Interviewer: The target is the immunity protein Imm1 from Janthinobacterium. Where does the binder sit on it?

Designer: On a mostly helical surface with a short stretch of loop, where hydrophobic side chains lie among charged ones. Both the structures and the binding outcomes are computational predictions, not experimental measurements.

Interviewer: The target sequence is: MRMELNLHGEPHVMDSLLALEQALTEARALAQCELWLTLATDAEQGPALCMLRNGGNAWLMYLSGQDDLSFHSLGDEEADGVCSYLLANGQVDEYPEAWCVEVEQCQRACIAFFRSGGARPAGIAWEAD

The starting binder is an antibody Fv: VH: QVQLQESGPGLVKPSETLSLTCTVSGFSISDVLIHWVRQAPGKGLEWLGVIDSEGDTNYNTPFTSRLTISVDTSKNQFSLKLSSVTAADTAVYYCARSQLGGFDHWGQGTLVTVSS VL: EIVLTQSPDFQSVTPKEKVTITCRASQSVYYLLHWYQQKPDQSPKLLIKHASTLLSGIPSRFSGSGSGTDFTLTINSLEAEDAATYYCQQYGNGTWTFGQGTKLEIK

Modelled complex:
């Protein structure tokens, strides 16, 4: 499967699981990051997966593509705080702490998205936006 | 049950090619990486290389000229070939799987002796 | 190439004591450091992933700590069955490497 990965504004071509694991390792070296996966042949209108991470806090957004549906991850639904995240464009946005899942679980979801060719990853609790 | 099992000749002559097979079951090979690791008698673990189910590889630098790792997805088999062997290549050879780093399952290993 | 150096190479230990094994990386590996146990004539067994995460089924007397270049495996109350060789392992720069190993024997 061939995908594009944008790591905090830097584009990469992903054509193997080995390449994807290397990119996820590089992302973990950043203190904060915005990471996007899209299909190489349909990056603007196909499905997309985004991970936002600040240190040990991370959450996922899934865009279905053509039907404009979007979903966010759910972790500890009883958490009532917010976490801030630095976006690739320099903006700082806040999102509910309840959406956070473990960083490794987010990385496994990126692998599942890559291997499935853009399906919404199983193993993540999702809520429609 | 996740299983990995190495097989191949236990004795190889110097200058010939060492050839091993790792047969796997109990998981989808498309979701993991498969590694080869060896251990000379009384010595530590040495990583040789890695392969994914599409055949993409990365090899430990000292082995790049002698090592070939391959996959046959129809048989759930991974192969290792190491050319031009010497006594220094005598070791137990393992296959192992990973996802995101750690080798969470290993084969039982197979001893290969390089001797005339 | 990232080199992992373990200390000590060998330690003779008494049951019930606390044992500490260190692993030092030549460059930062962040948290991408794993610990393995290998008993004689057995395959290695993953104990701890990502510096400190204990795998399911591993006794709670094992713990890991550290980040960057300095990592520690601790056995808080050694048992006779813990006699083994312990290896650290990193994943970075597209390669996997092991430390040279630390052998623990029971007195």
């Amino acid at each position: 499967m061939r995908m594009e990965l944008n790591l905090h504004g830097e584009p990469h071509v992903m054509d193997s699981l080995l390449a994807l694991e290397q990119a996820l390792t590089e992302a973990r070296a950043l203190a904060q990051c915005e990471l996007w996966l899209t299909l190489a042949t349909d990056a603007e209108q196909g499905p997309a997966l985004c991970m936002l991470r600040n240190g040990g806090n991370a959450w996922l957004m899934y865009l279905s593509g053509q039907d404009d549906l979007s979903f966010h991850s759910l972790g500890d639904e009883e958490a009532d705080g917010v976490c801030s995240y630095l976006l690739a464009n320099g903006q700082v946005d806040e999102y509910p702490e309840a959406w956070c899942v473990e960083v490794e679980q987010c990385q496994r979801a990126c692998i599942a998205f890559f291997r499935s060719g853009g399906a919404r990853p199983a193993g993540i609790a999702w809520e429609a936006d | 049950q996740v299983q990995l099992q190495e097989s191949g000749p236990g004795l190889v002559k110097p200058s010939e090619t060492l050839s091993l097979t790792c047969t796997v079951s109990g998981f989808s090979i498309s979701d993991v990486l498969i590694h080869w690791v060896r251990q000379a008698p009384g010595k530590g673990l040495e990583w040789l290389g890695v392969i994914d189910s599409e055949g993409d590889t990365n090899y430990n630098t000292p082995f790049t000229s002698r090592l070939t790792i391959s996959v046959d997805t129809s048989k759930n088999q991974f192969s290792l070939k190491l050319s031009s062997v010497t006594a220094a290549d005598t070791a137990v050879y393992y296959c192992a799987r990973s996802q995101l780093g750690g080798f969470d399952h290993w084969g039982q290993g197979t001893l290969v002796t390089v001797s005339s | 190439e990232i080199v992992l150096t373990q200390s000590p190479d060998f330690q003779s230990v008494t049951p019930k004591e606390k044992v500490t094994i260190t692993c030092r990386a030549s460059q930062s590996v962040y948290y991408l450091l794993h610990w393995y146990q290998q008993k004689p004539d057995q395959s290695p067994k993953l104990l701890i992933k990502h510096a400190s995460t204990l795998l399911s089924g591993i006794p709670s007397r094992f713990s890991g700590s550290g980040s960057g270049t300095d990592f520690t495996l601790t056995i808080n109350s050694l048992e006779a069955e813990d006699a083994a060789t312990y290896y650290c392992q990193q994943y970075g720069n597209g390669t996997w490497t092991f430390g040279q190993g630390t052998k623990l024997e029971i007195k």

Designer: H: and L: mark its heavy and light chains, and target residues have no prefix. Numbering is sequential along each chain.

Interviewer: The first trial changes H:leucine 100 to threonine, in CDR-H3. What happens?

Designer: The modelled interaction gets much weaker. H:Leu100 nestles against Glu21, Leu24, Gln107, Arg108 and Ile111, and its backbone hydrogen-bonds to Glu21. With threonine, the binder has no reliable placement, so the new contacts are unknown. A shorter, more polar side chain probably cannot fill that space. The starting design remains the parent sequence, on which the next substitution is made.

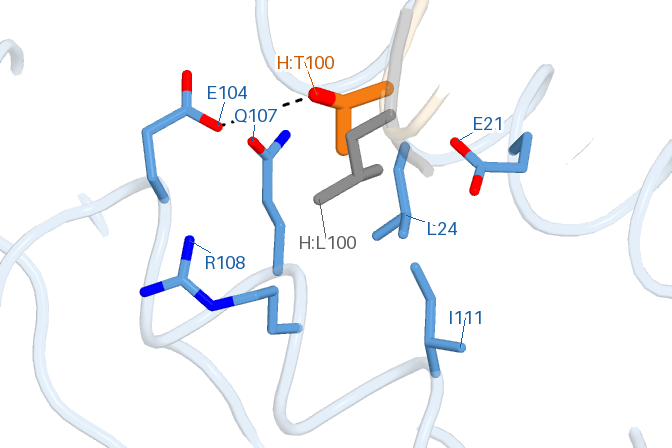
H:leucine 100 to threonine near Glu21, Leu24, Gln107, Arg108 and Ile111, with the old side chain gray, the new one orange and target residues blue. These views use one predicted model apiece and draw its polar contacts as dashes; the description keeps to bonds found in a majority of the models.

Interviewer: What about H:serine 30 to glutamate, in CDR-H1?

Designer: Predicted binding is about the same. The backbone hydrogen bond to Arg115 persists, and glutamate adds a salt bridge to that arginine. The cost of drawing the charges out of water may cancel the benefit. Serine stays.

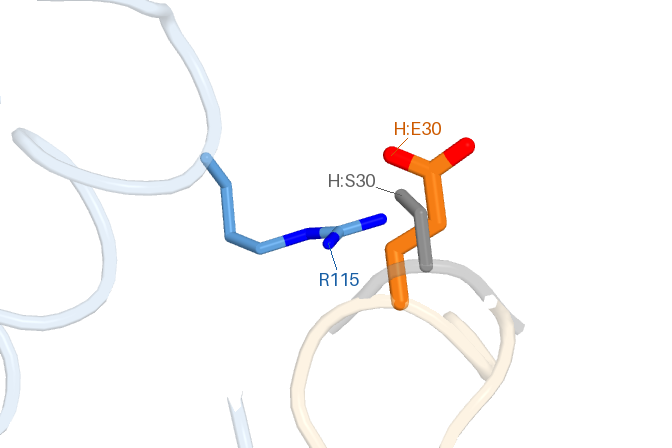
H:serine 30 to glutamate, with the target's Arg115.

Interviewer: And H:serine 53 to glycine, in CDR-H2?

Designer: By the model, it is about as likely to bind. Glycine loses serine's hydrogen bond to Arg115 and makes no lasting contact, while L:Tyr31 gains a hydrogen bond to Arg28. These may offset each other, or the serine's bond may matter little. The substitution is not kept.

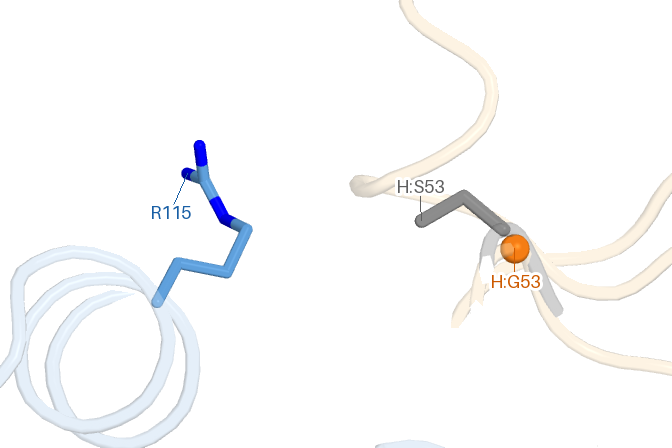
H:serine 53 to glycine, with the target's Arg115.

Interviewer: How does L:tyrosine 91 to serine, in CDR-L3, fare?

Designer: The modelled interaction gets stronger, and this variant becomes the parent sequence. Tyrosine hydrogen-bonds to the backbone of Glu21 and Gln22 and rests against Thr25, whereas serine only grazes Thr25, so the local contacts do not explain the gain. Elsewhere, H:Asp52 gains a hydrogen bond to Ser16 and contact with Leu18, and H:Glu54 settles against Ser16. H:Ser53 loses its bond to Arg115, and H:Leu100 its contact with Arg108. Removing the bulky ring may let the antibody seat CDR-H2 more favorably.

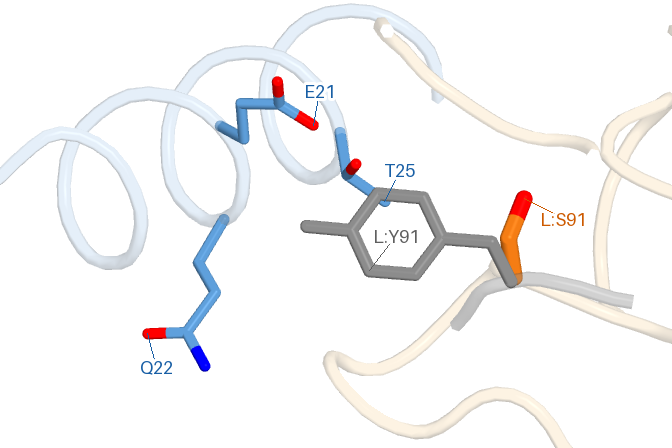
L:tyrosine 91 to serine, with the target's Glu21, Gln22 and Thr25.

Interviewer: What does H:serine 30 to glutamate do in this background?

Designer: It again leaves predicted binding essentially unchanged. Here serine and glutamate alike only brush Leu17 and Arg115, and no salt bridge forms. The parent sequence keeps serine.

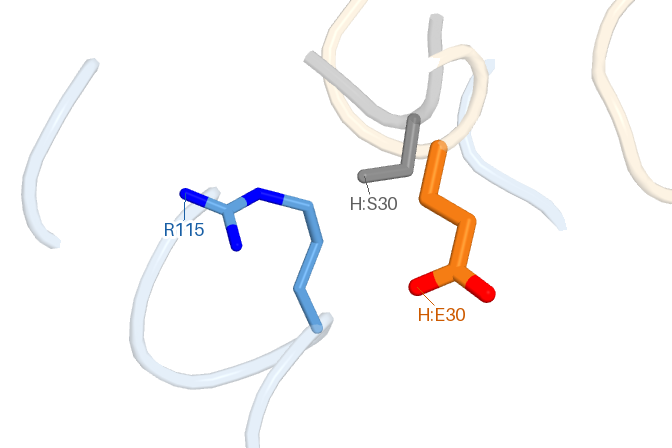
H:serine 30 to glutamate, shown beside Arg115 of the target.

Interviewer: Next is L:lysine 49 to leucine, in the framework.

Designer: That variant is far less likely to bind, by the model, and is set aside. Lysine forms a salt bridge with Glu104, although it also lies near the positive Arg108. Leucine hardly reaches either. H:Leu100 also trades its packing against Glu21 for Glu104, and H:Asp56 loses contact with Leu18. The salt bridge appears to be worth much more than relief from the nearby like charge.

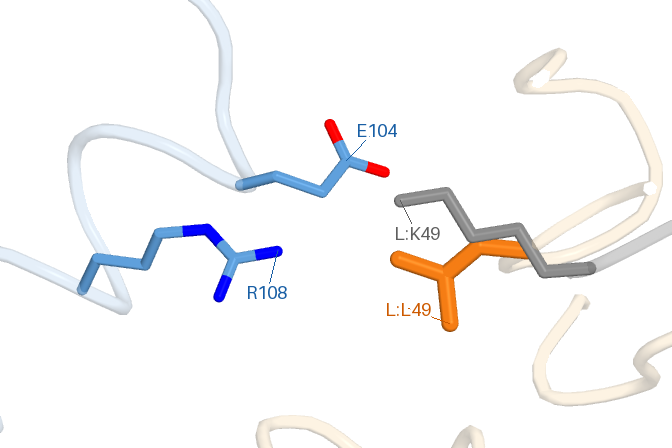
L:lysine 49 to leucine, with the target's Glu104 and Arg108.

Interviewer: And L:lysine 49 to arginine?

Designer: The modelled interaction holds steady. Arginine preserves both the salt bridge with Glu104 and the proximity to Arg108. Together with the leucine trial, this suggests that positive charge matters here more than exact shape. Lysine is retained.

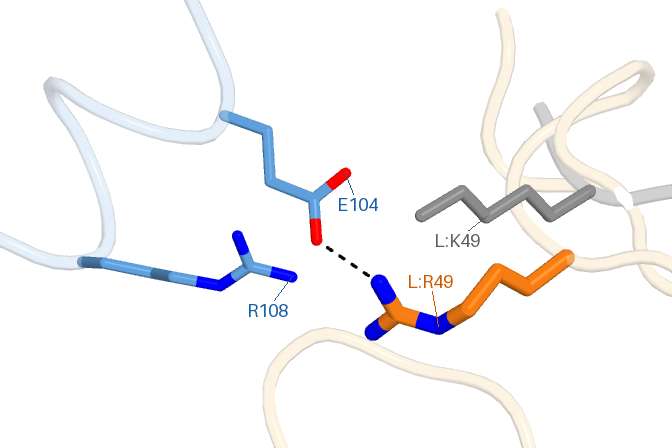
L:lysine 49 to arginine, with the target's Glu104 and Arg108.

Interviewer: What comes of L:leucine 32 to histidine, in CDR-L1?

Designer: There is no real change in predicted binding. Leucine lies against Thr25. Histidine does too, while also hydrogen-bonding to its backbone and reaching Arg28. The new bond may merely replace one to water, and leucine stays.

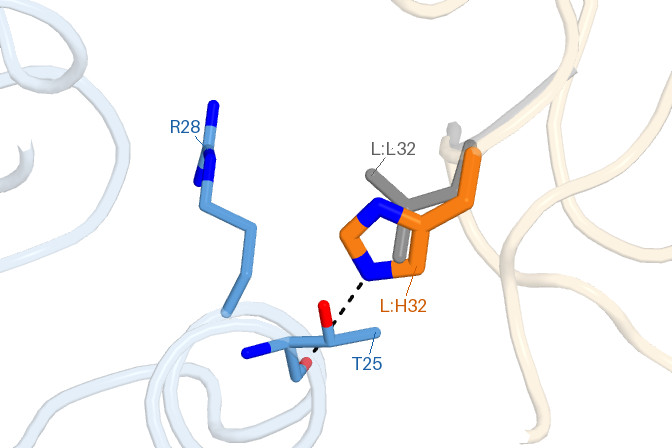
L:leucine 32 to histidine, with the target's Thr25 and Arg28.

Interviewer: In the same loop, what about L:tyrosine 30 to isoleucine?

Designer: The model finds it about as likely to bind as the parent sequence. Tyrosine contacts Ala29, isoleucine contacts both Arg28 and Ala29, and H:Leu100 regains Arg108. Either an aromatic or a branched side chain seems able to cover this patch. Tyrosine remains.

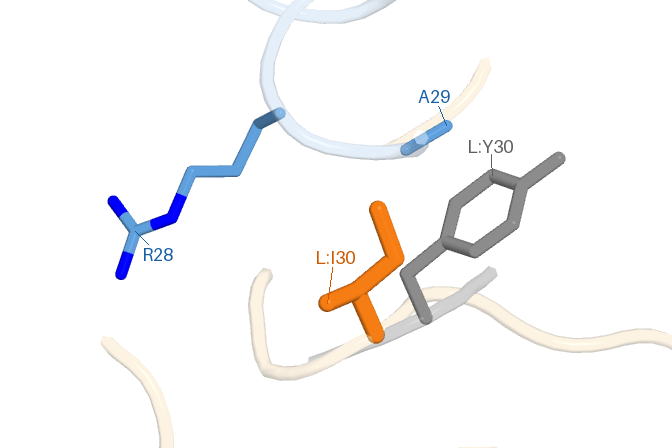
L:tyrosine 30 to isoleucine, with the target's Arg28 and Ala29.

Interviewer: Back in CDR-H3, how does H:leucine 100 to histidine turn out?

Designer: A much weaker modelled interaction results, so leucine is kept. In the parent sequence it fits against Glu21, Gln107 and Ile111, with its backbone bonded to Glu21. The histidine variant cannot be positioned with confidence. Since both a small polar side chain and a polar ring do poorly, the site probably needs leucine's hydrophobicity, its shape or both.

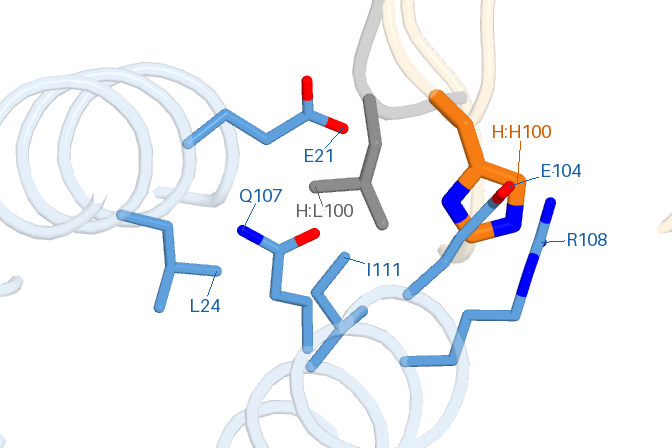
H:leucine 100 to histidine, overlaid on the parent's pose, with the target's Glu21, Leu24, Gln107, Arg108 and Ile111.

Interviewer: What happens with L:tyrosine 31 to glutamate, in CDR-L1?

Designer: The modelled interaction gets much stronger, and the substitution joins L:Ser91 in the parent sequence. Tyrosine hydrogen-bonds to Arg28 and leans against it, whereas glutamate forms a salt bridge with it. Elsewhere, H:Glu54 gains a hydrogen bond to the backbone of Leu17, H:Gln99 meets Ile111, and H:Leu100 meets Arg108. Pairing Arg28 with an opposite charge is a plausible cause, though the added heavy-chain contacts may contribute.

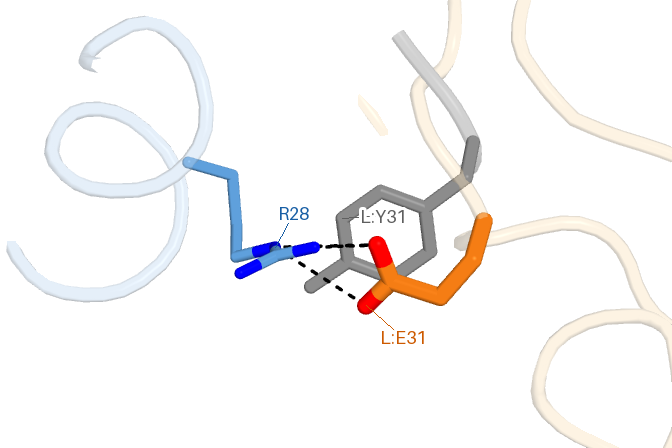
L:tyrosine 31 to glutamate, with the target's Arg28.

Interviewer: And H:aspartate 56 to tryptophan, in CDR-H2?

Designer: Predicted binding stays level. Aspartate hydrogen-bonds to Ser16 and touches Ser16 and Leu18, but sits near the negative Asp15. Tryptophan keeps only the packing against Ser16, and H:Glu54 loses its bond to the Leu17 backbone. Less repulsion may balance the lost contacts. Aspartate stays.

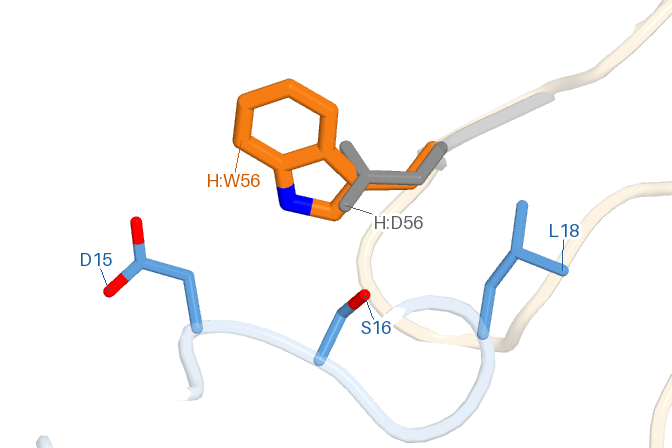
H:aspartate 56 to tryptophan, with the target's Asp15, Ser16 and Leu18.

Interviewer: How about H:serine 30 to threonine?

Designer: It makes no appreciable difference to the modelled interaction. In this parent sequence, serine rests against Arg115 and bonds to it through the backbone, and threonine does likewise. A backbone contact depends little on the side chain, which may explain the tolerance here. Serine is retained.

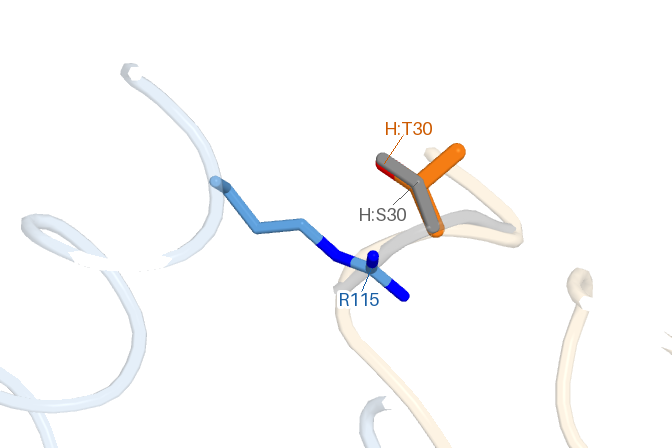
H:serine 30 to threonine, with the target's Arg115.

Interviewer: What does H:leucine 33 to aspartate, in CDR-H1, do?

Designer: It leaves the antibody far less likely to bind, by the model. Leucine sits against Leu17, Leu18 and Glu21, while the aspartate variant has no dependable bound arrangement. Putting a negative charge beside two leucines and a glutamate would probably sacrifice hydrophobic contact and add repulsion. Leucine stays.

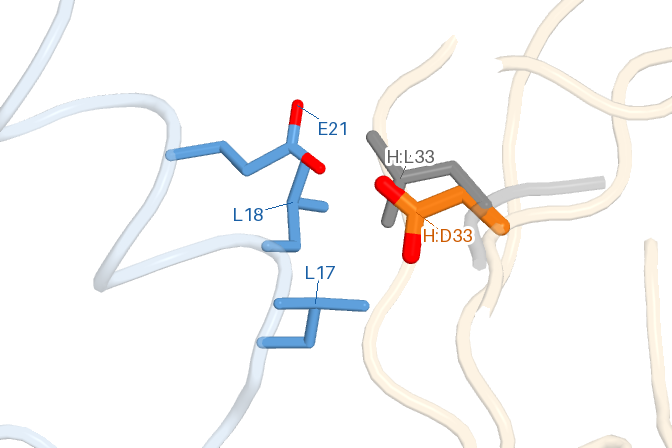
H:leucine 33 to aspartate, overlaid on the parent's pose, with the target's Leu17, Leu18 and Glu21.

Interviewer: Which design comes out best overall?

Designer: The one combining L:tyrosine 91 to serine with L:tyrosine 31 to glutamate. Its modelled interaction is much stronger than the starting design's, and its interface is predicted with confidence. Its sequence is: VH: QVQLQESGPGLVKPSETLSLTCTVSGFSISDVLIHWVRQAPGKGLEWLGVIDSEGDTNYNTPFTSRLTISVDTSKNQFSLKLSSVTAADTAVYYCARSQLGGFDHWGQGTLVTVSS VL: EIVLTQSPDFQSVTPKEKVTITCRASQSVYELLHWYQQKPDQSPKLLIKHASTLLSGIPSRFSGSGSGTDFTLTINSLEAEDAATYYCQQSGNGTWTFGQGTKLEIK

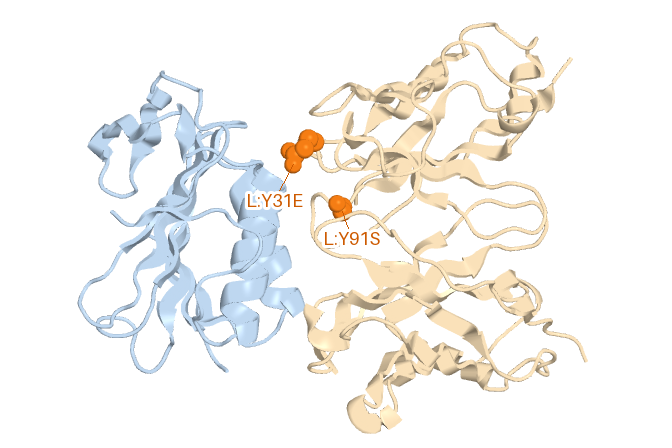
The final complex, with the target pale blue, the binder pale orange, and L:Glu31 and L:Ser91 as orange spheres.

Interviewer: So what does this target want from a binder?

Designer: The predictions favor hydrophobic anchors flanked by matched charges. H:Leu33 covers Leu17 and Leu18, and H:Leu100 fits among Glu21, Gln107, Arg108 and Ile111. On the light chain, the predictions favor glutamate at L:31 facing Arg28, lysine or arginine at L:49 facing Glu104, and a small serine over tyrosine at L:91. Positions H:30, H:53, H:56, L:30 and L:32 tolerate the substitutions tried, and an extra contact there does not by itself improve predicted binding. The changes to avoid, by the model, are a polar side chain at H:100, an acidic one at H:33 and loss of the positive charge at L:49.